Shaping a nanobody against ribosomal RNA small subunit methyltransferase G

Our target is this methyltransferase, from Sphingomonadales: MTEAEARAWIAERYGDDKIAALERYVALLLAANAEQNLISKATEPTIWTRHILDSAQLVRFAPDAEQWLDVGSGPGLPGIVIAILTGRPMLLVEPRRRRAEFLSEIAGQLALSDVRVKQAMIERVRGESFDVVTARAYAPLPEIFSSTIPLTHPSTIWILPKGRSAARELDDARQAWQGVFHVEQSLTDDEAKIIVATGVRPR

Our starting binder is a 117-residue nanobody: DVQLVESGGGVVQPGGSLRLSCVASGYTVSTYDSGWYRQAPGKEREKVAHILYIGLITYADSAKGRFTISRDESKNTVYLQMNSLRPEDTAAYYCRAHDPRNARYYWGQGTLVTVSS

Backbone model:
């Protein structure tokens, strides 16, 4: 998939105003990446496929969800992209101070009034319940489930991008966790998978 | 060609029941997200019920306890069973399908429900 094809995919489904907002985010991200390692410099020429569409595609699994949680948001992938596309409430949880400050800055500059940033370890987030949980950060599935379950309800959906080992990771996680699990194809990489889960609870 | 055809609307007294049907063609009903929406005159279209391809069912607050969404794969049909109907349920009811593989939406033509004495 080319950069132009990735942009077209998003424009057709979300409109040119969303593309304009994503272009502003990309500009902010690239400017900051010159001074920080927010994304790999090798992926800067392919940012629309490797980062933007890679994040945007997740919306297709919960297109009508209201309250979103993004764990380990880093530079805002996928959370900022999802918030731009959906306009829905989004909590970005990022423990690293510099990353959390960056997220707050870009949410302000992009006028994303329903985006909240919390500098915290996810295990310290309390008192809220979310419809969708995303995490692009590389963490084992059992840790994602155990740390996020207190922030969910019976109808919560997890949408978790994984690499080529997604089926193995899921088999391992099922030893401690039950639920309804689907392994879906990524639009951006034939070998990448996305785990879509609901009804997750301890075995 | 994805097509959705609703039926089962009509006029009913308060407290009555109706069962809406949405016959799908061009896809297998369990592979898409399915939903019912409604629009009363002069109001915005609103969610009534969803059944996602993964089997998750959700309801709008106004529908909880009174309405039941279901699907029948053998007939490739999505249903909305509406019980304890009230005048405020009067609306055009629309079936919606969402293809999670390519993120596209499809709508039926609507079926009218009138709840009045």
């Amino acid at each position: 998939m080319t950069e132009a094809e990735a942009r077209a995919w998003i424009a057709e489904r979300y409109g040119d105003d969303k593309i304009a907002a994503l272009e502003r985010y990309v500009a902010l991200l690239l400017a900051a990446n010159a001074e920080q390692n927010l994304i790999s410099k090798a992926t800067e020429p392919t940012i629309w496929t490797r980062h933007i569409l890679d994040s945007a595609q997740l919306v297709r699994f919960a297109p009508d969800a209201e309250q979103w949680l993004d764990v380990g948001s880093g530079p805002g992938l996928p959370g900022i992209v999802i918030a731009i596309l959906t306009g829905r409430p989004m909590l970005l949880v990022e423990p690293r101070r510099r990353r959390a400050e960056f997220l707050s800055e870009i949410a302000g500059q992009l006028a994303l009034s329903d985006v909240r940033v919390k500098q915290a370890m996810i295990e310290r987030v309390r008192g809220e319940s979310f419809d969708v949980v995303t995490a692009r950060a590389y963490a084992p599935l059992p840790e994602i489930f155990s740390s996020t379950i207190p922030l969910t309800h019976p109808s919560t959906i997890w949408i978790l991008p994984k690499g080529r080992s997604a089926a193995r990771e899921l088999d391992d996680a099922r030893q401690a966790w039950q639920g309804v699990f689907h392994v879906e194809q990524s639009l951006t990489d034939d070998e990448a998978k996305i785990i879509v889960a609901t009804g997750v609870r301890p075995r | 060609d994805v097509q959705l055809v609703e039926s089962g609307g009509g006029v009913v007294q308060p407290g009555g029941s109706l069962r809406l049907s949405c016959v799908a063609s061009g896809y297998t009903v369990s592979t898409y997200d399915s939903g019912w929406y409604r629009q009363a005159p002069g109001k915005e279209r609103e969610k009534v019920a969803h059944i996602l391809y993964i089997g998750l069912i959700t309801y709008a607050d106004s529908a909880k306890g009174r309405f039941t969404i279901s699907r029948d794969e053998s007939k490739n049909t999505v249903y909305l069973q509406m019980n304890s109907l009230r005048p405020e349920d009067t609306a055009a009811y629309y079936c919606r399908a969402h293809d999670p593989r390519n993120a596209r939406y499809y709508w039926g033509q609507g079926t009218l429900v009138t709840v009045s004495s």

The site has a helical side, where the binder's CDR3 meets target W9, E12, R13 and R60. In the middle lie target F61, P63 and D64. On the other side, CDR2 reaches target S155 and a sheet carrying I157, H182, E184, V196 and T198.

Every structure and binding effect here is a model's prediction, and none comes from an experiment. Numbering runs sequentially along each chain, without an antibody scheme. Edits are always to the binder, and each variant is compared with the working design, the best so far.

We begin in CDR2 with Y53R and L56I. Y53 rests on target F61, H182 and E184, hydrogen-bonding to the last, while L56 touches target S155 and I157. When the pair is modeled, the complex is strongly destabilized. No reliable pose emerges. Arginine might pair with E184, but it probably replaces a packed ring poorly.

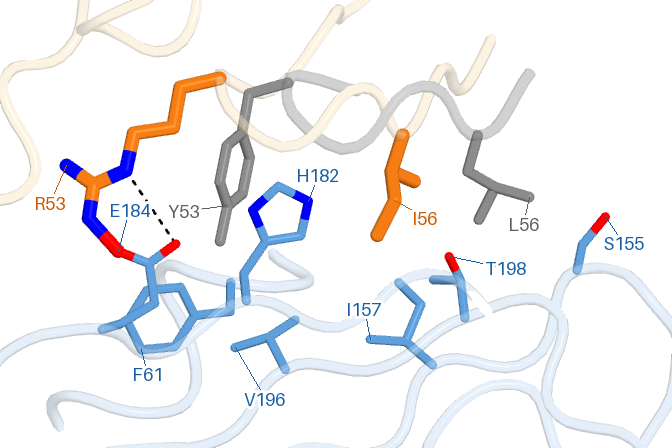
Y53R and L56I near target F61, I157 and E184, with old side chains gray, new ones orange and target residues blue. Throughout, dashed lines are the polar contacts of just the one model drawn; some don't hold up in repeat predictions, and the text doesn't count them.

Next come D33G, at a CDR1 residue that grazes target P63, and L56K, at the leucine against S155 and I157. When you put these in, predicted affinity falls sharply. G33 has no lasting contact, while K56 keeps both neighbors and bonds to the S155 backbone. Glycine may loosen CDR1, or a charge beside I157 may be costly.

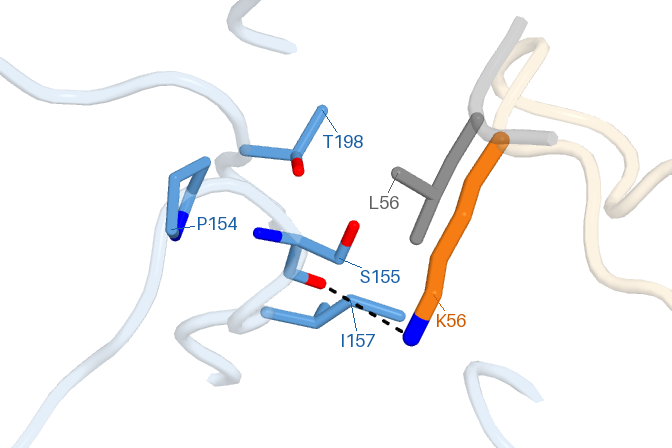
L56K with target S155 and I157.

Now take H50A and L56A, trimming a histidine that leans on target D64 and that same leucine. If I had to sum up the prediction in a word, it'd be better. A50 lets go of D64, and A56 keeps its neighbors. Binder Y37 now hydrogen-bonds to D64, L52 reaches target I157, and I54 reaches target V180. Smaller side chains may let CDR2 settle closer. This becomes the working design.

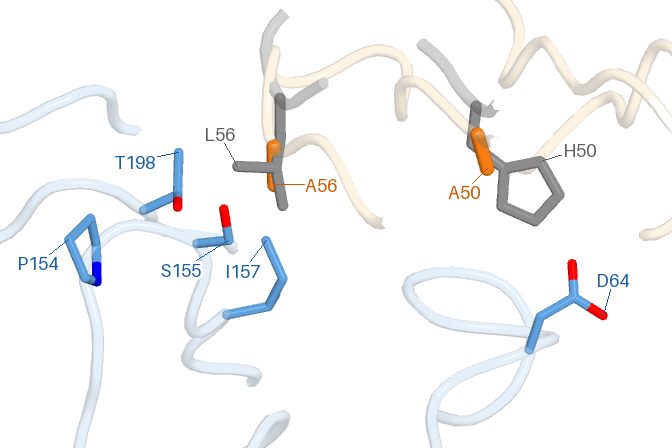
H50A and L56A with target D64, S155 and I157.

Consider I54L with Y105D. I54 sits on target V180, H182, V196, A197 and T198, and Y105, in CDR3, brushes target P63. If these edits are made, binding is likely to be much poorer. The model cannot place the binder with confidence. Leucine may fit the sheet badly, or aspartate may be unwelcome near target D64.

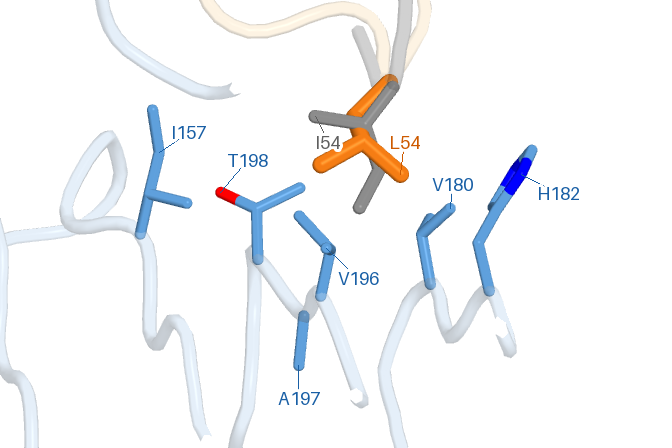
I54L with target V180, H182, V196 and T198.

I54S changes that sheet contact again, alongside R101I, whose arginine forms a salt bridge with target E184 and a backbone bond to R60. The modeled complex is greatly destabilized. S54 retains only a backbone bond to T198, I101 only the one to R60, and binder L52 leaves I157. Lost nonpolar packing and the missing bridge could both matter.

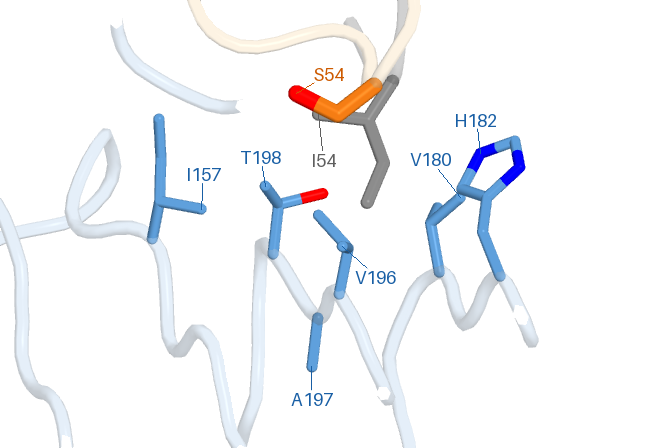
I54S with target H182, V196 and T198.

P100G and R101W alter neighbors in CDR3. Both original residues bond to target R60 through the backbone, with P100 also touching F61 and R101 bridging to E184. Put them in, and expected affinity drops steeply. There is no dependable pose. Proline may be holding the loop in shape, though the bulky tryptophan is also suspect.

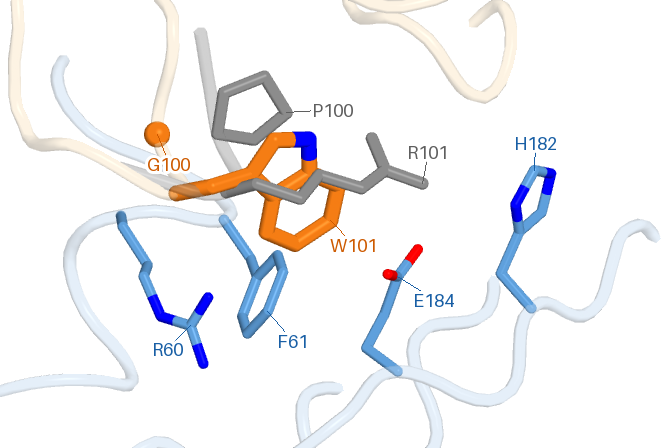
P100G and R101W laid onto the earlier design's pose, with target R60, F61 and E184.

Further along are A103V and R104Y. A103 touches target W9, while R104 pairs with target E12 but lies near the like-charged R13. In brief, the prediction is far worse. With no convincing pose, we cannot tell whether valine's branching or the lost salt bridge is responsible.

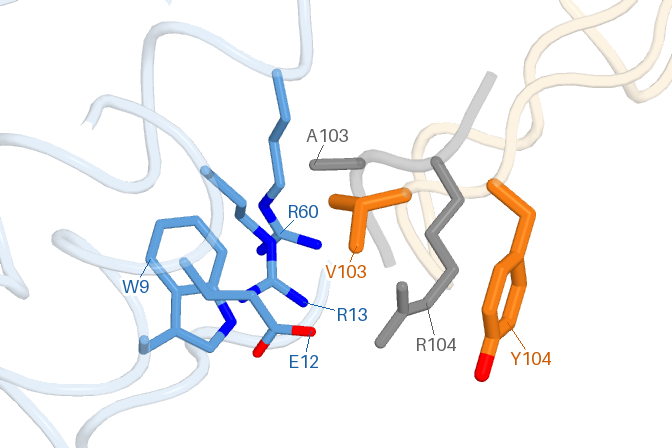
A103V and R104Y with target W9, E12 and R13.

We return to I54L, on the sheet, now with I57T, at a residue whose backbone bonds to target S155. Binding is likely to be far poorer. T57 keeps that bond, but L54 loses target A197 and binder A56 slips off I157. Both leucine variants fare badly, suggesting that shape matters here as well as greasiness.

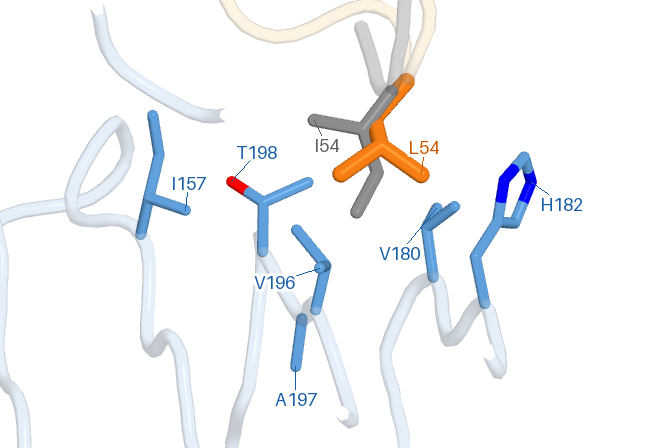
I54L with target V180, H182, V196 and A197.

Next, D33T replaces the aspartate skimming target R60 and P63, and R104Y again replaces the arginine beside E12 and R13. When these are modeled, the complex is stabilized. T33 just brushes P63, while Y104 lies against E12 and R13 and hydrogen-bonds to E12. Binder L52 gains target A62 and Y105 settles on P63, although R101 loses its bridge to E184. Tyrosine plausibly serves E12 without repelling R13, which casts suspicion on valine in the earlier pairing. We carry both edits forward.

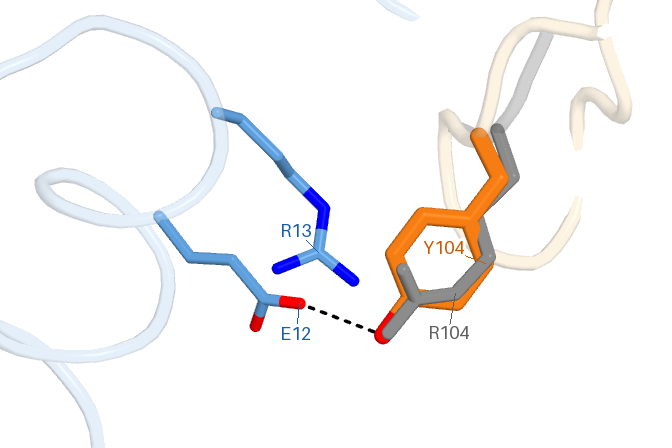
R104Y with target E12 and R13.

Y53I and Y105M replace two tyrosines, one on target F61, H182 and E184, the other on P63. When you put these in, predicted affinity plunges. No trustworthy pose remains. Flat rings may suit these surfaces better than aliphatic chains do.

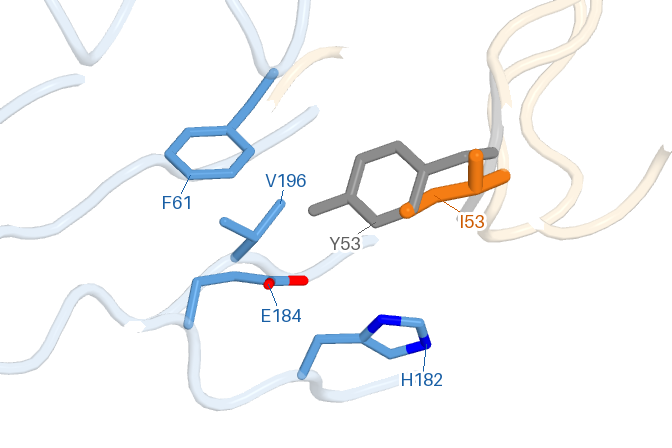
Y53I laid onto the earlier design's pose, with target F61, H182 and E184.

I54N makes the sheet contact polar, and H98L replaces a CDR3 histidine lying against target R60 and P63. My summary of this prediction is much worse. The binder finds no settled position. An amide probably suits the valines poorly, though H98L may contribute.

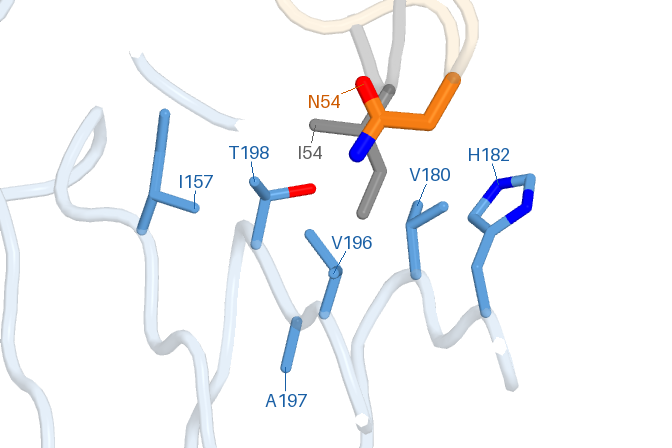
I54N with target V180, H182 and V196.

Now try L52I and N102D. L52 touches target A62 and I157, and N102 makes a backbone bond to target R13. With these edits, binding is expected to be much weaker. I52 loses A62, while D102 keeps its bond. Those small contact changes do not explain so large a drop.

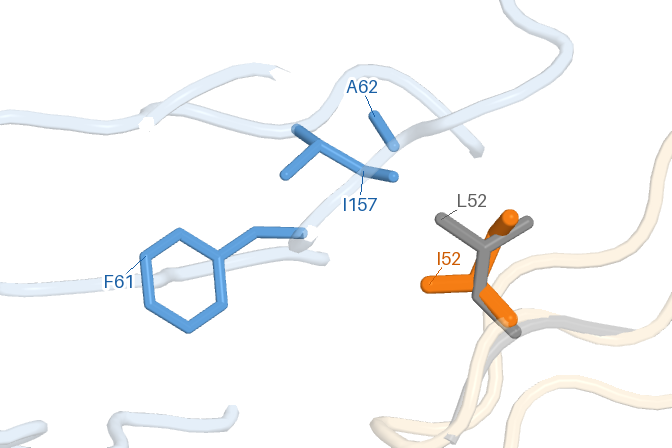
L52I with target A62 and I157.

L52Y and N102Y put rings at those same contacts with A62, I157 and R13. In the model, the complex is essentially unaffected. Y52 keeps its neighbors and adds packing and a backbone bond at target P63, while Y102 still bonds to R13. Both positions seem to have room, but extra contacts bring no clear gain, so the working design stands.

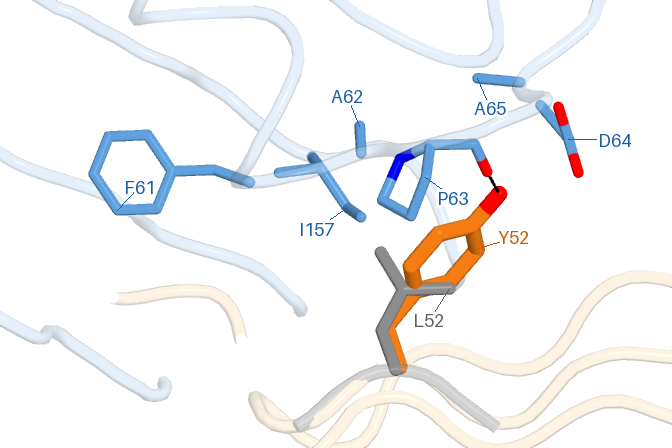
L52Y with target A62, P63 and I157.

Then come R101G, at a backbone link to target R60, and A103V, at the contact with W9. Put these in, and computed affinity falls a long way. G101 only skims target R60 and L187. V103 touches W9, R13 and R60, but binder Y104 stops packing against E12 and R13. Glycine may slacken the loop, or valine may displace its neighbor.

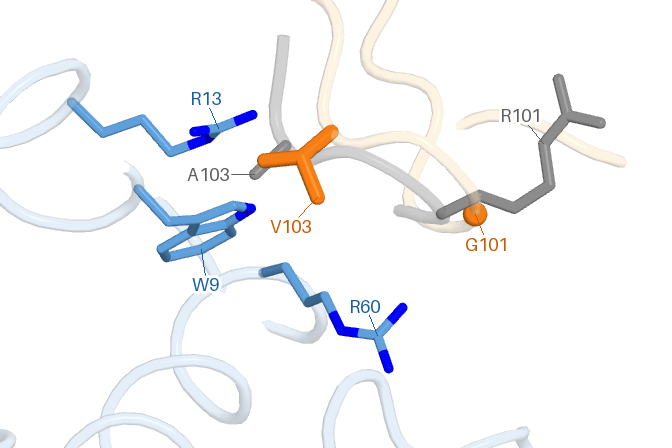
R101G and A103V with target W9, R13 and R60.

Y53W enlarges the ring on target F61, H182 and E184, while I54L again alters the sheet contact. The predicted verdict is far worse. W53 trades the E184 hydrogen bond for one to the F61 backbone, and L54 misses V180 and A197. Leucine is again a likely liability, so we cannot judge tryptophan separately.

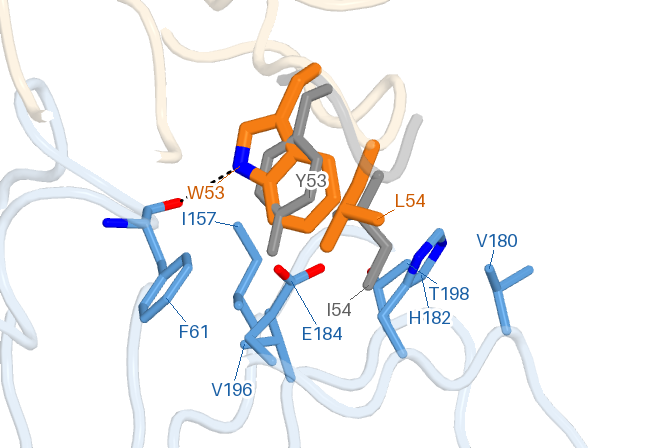
Y53W and I54L with target F61, V180, H182 and E184.

T33M lengthens the residue grazing target P63, and P100D replaces the proline against R60 and F61. If they are made, binding is likely to be considerably poorer. The pose becomes uncertain. As with glycine at 100, losing proline's rigidity is a reasonable guess.

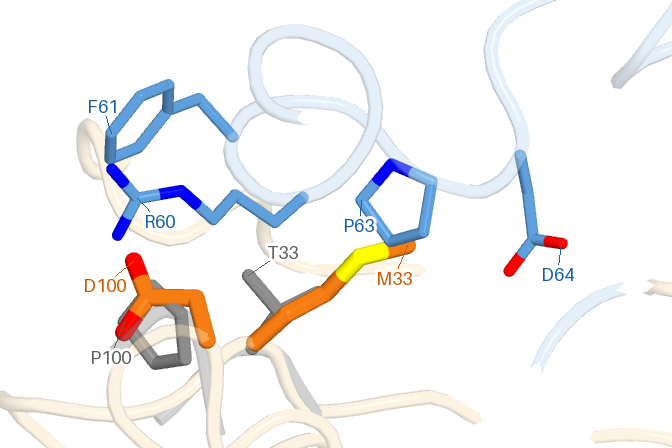
T33M and P100D laid onto the earlier design's pose, with target R60, F61 and P63.

Take L52N and A103H, at the leucine on target A62 and I157 and the alanine on W9. When they are modeled, the complex is stabilized. N52 keeps I157 and bonds to the target F61 backbone. H103 nestles among target W9, R13, Y14, V59 and R60, hydrogen-bonding to Y14. Binder Y104 gains a bond to R13, although Y53 leaves H182 and I54 leaves V180. A flat, polar ring seems to fill this pocket as valine could not, but either edit may deserve credit. Both enter the working design.

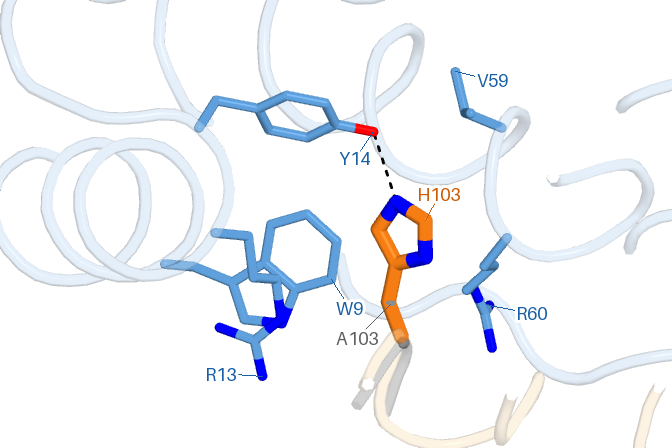
A103H with target W9, R13, Y14, V59 and R60.

Y53F removes the hydroxyl from the ring bonded to target E184, and H103G removes the histidine from its pocket. When you put these in, predicted affinity falls. F53 touches F61 and H182 but loses E184, G103 merely grazes R13 and R60, and binder Y104 loses its R13 bond. The lost hydrogen bonds and emptied pocket probably account for it.

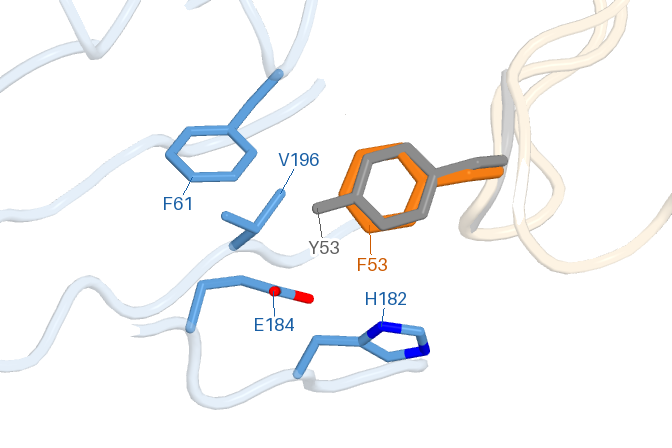
Y53F with target F61, H182 and E184.

The best design therefore carries D33T, H50A, L52N, L56A, A103H and R104Y. It has a confidently modeled interface and is predicted to bind far better than the start: DVQLVESGGGVVQPGGSLRLSCVASGYTVSTYTSGWYRQAPGKEREKVAAINYIGAITYADSAKGRFTISRDESKNTVYLQMNSLRPEDTAAYYCRAHDPRNHYYYWGQGTLVTVSS

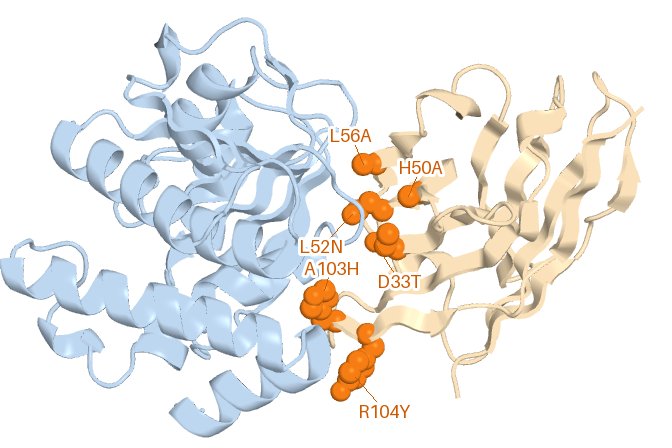
The final complex, with the target pale blue, the binder pale orange and side chains that differ from the start as orange spheres.

So what does this target want? Remembering that every edit came paired, the predictions favor binder I54 on the sheet around target V196, and Y53 against target F61 with its hydroxyl on E184. They favor small side chains at binder 50 and 56, threonine at 33, and a hydrogen-bonding residue at 52. In CDR3, they favor keeping H98, P100, R101 and Y105, with histidine at 103 in the pocket by target Y14 and tyrosine at 104 across target E12 and R13. They argue against leucine or polar residues at 54, losing the tyrosine at 53, valine at 103, and glycine at these CDR3 contacts.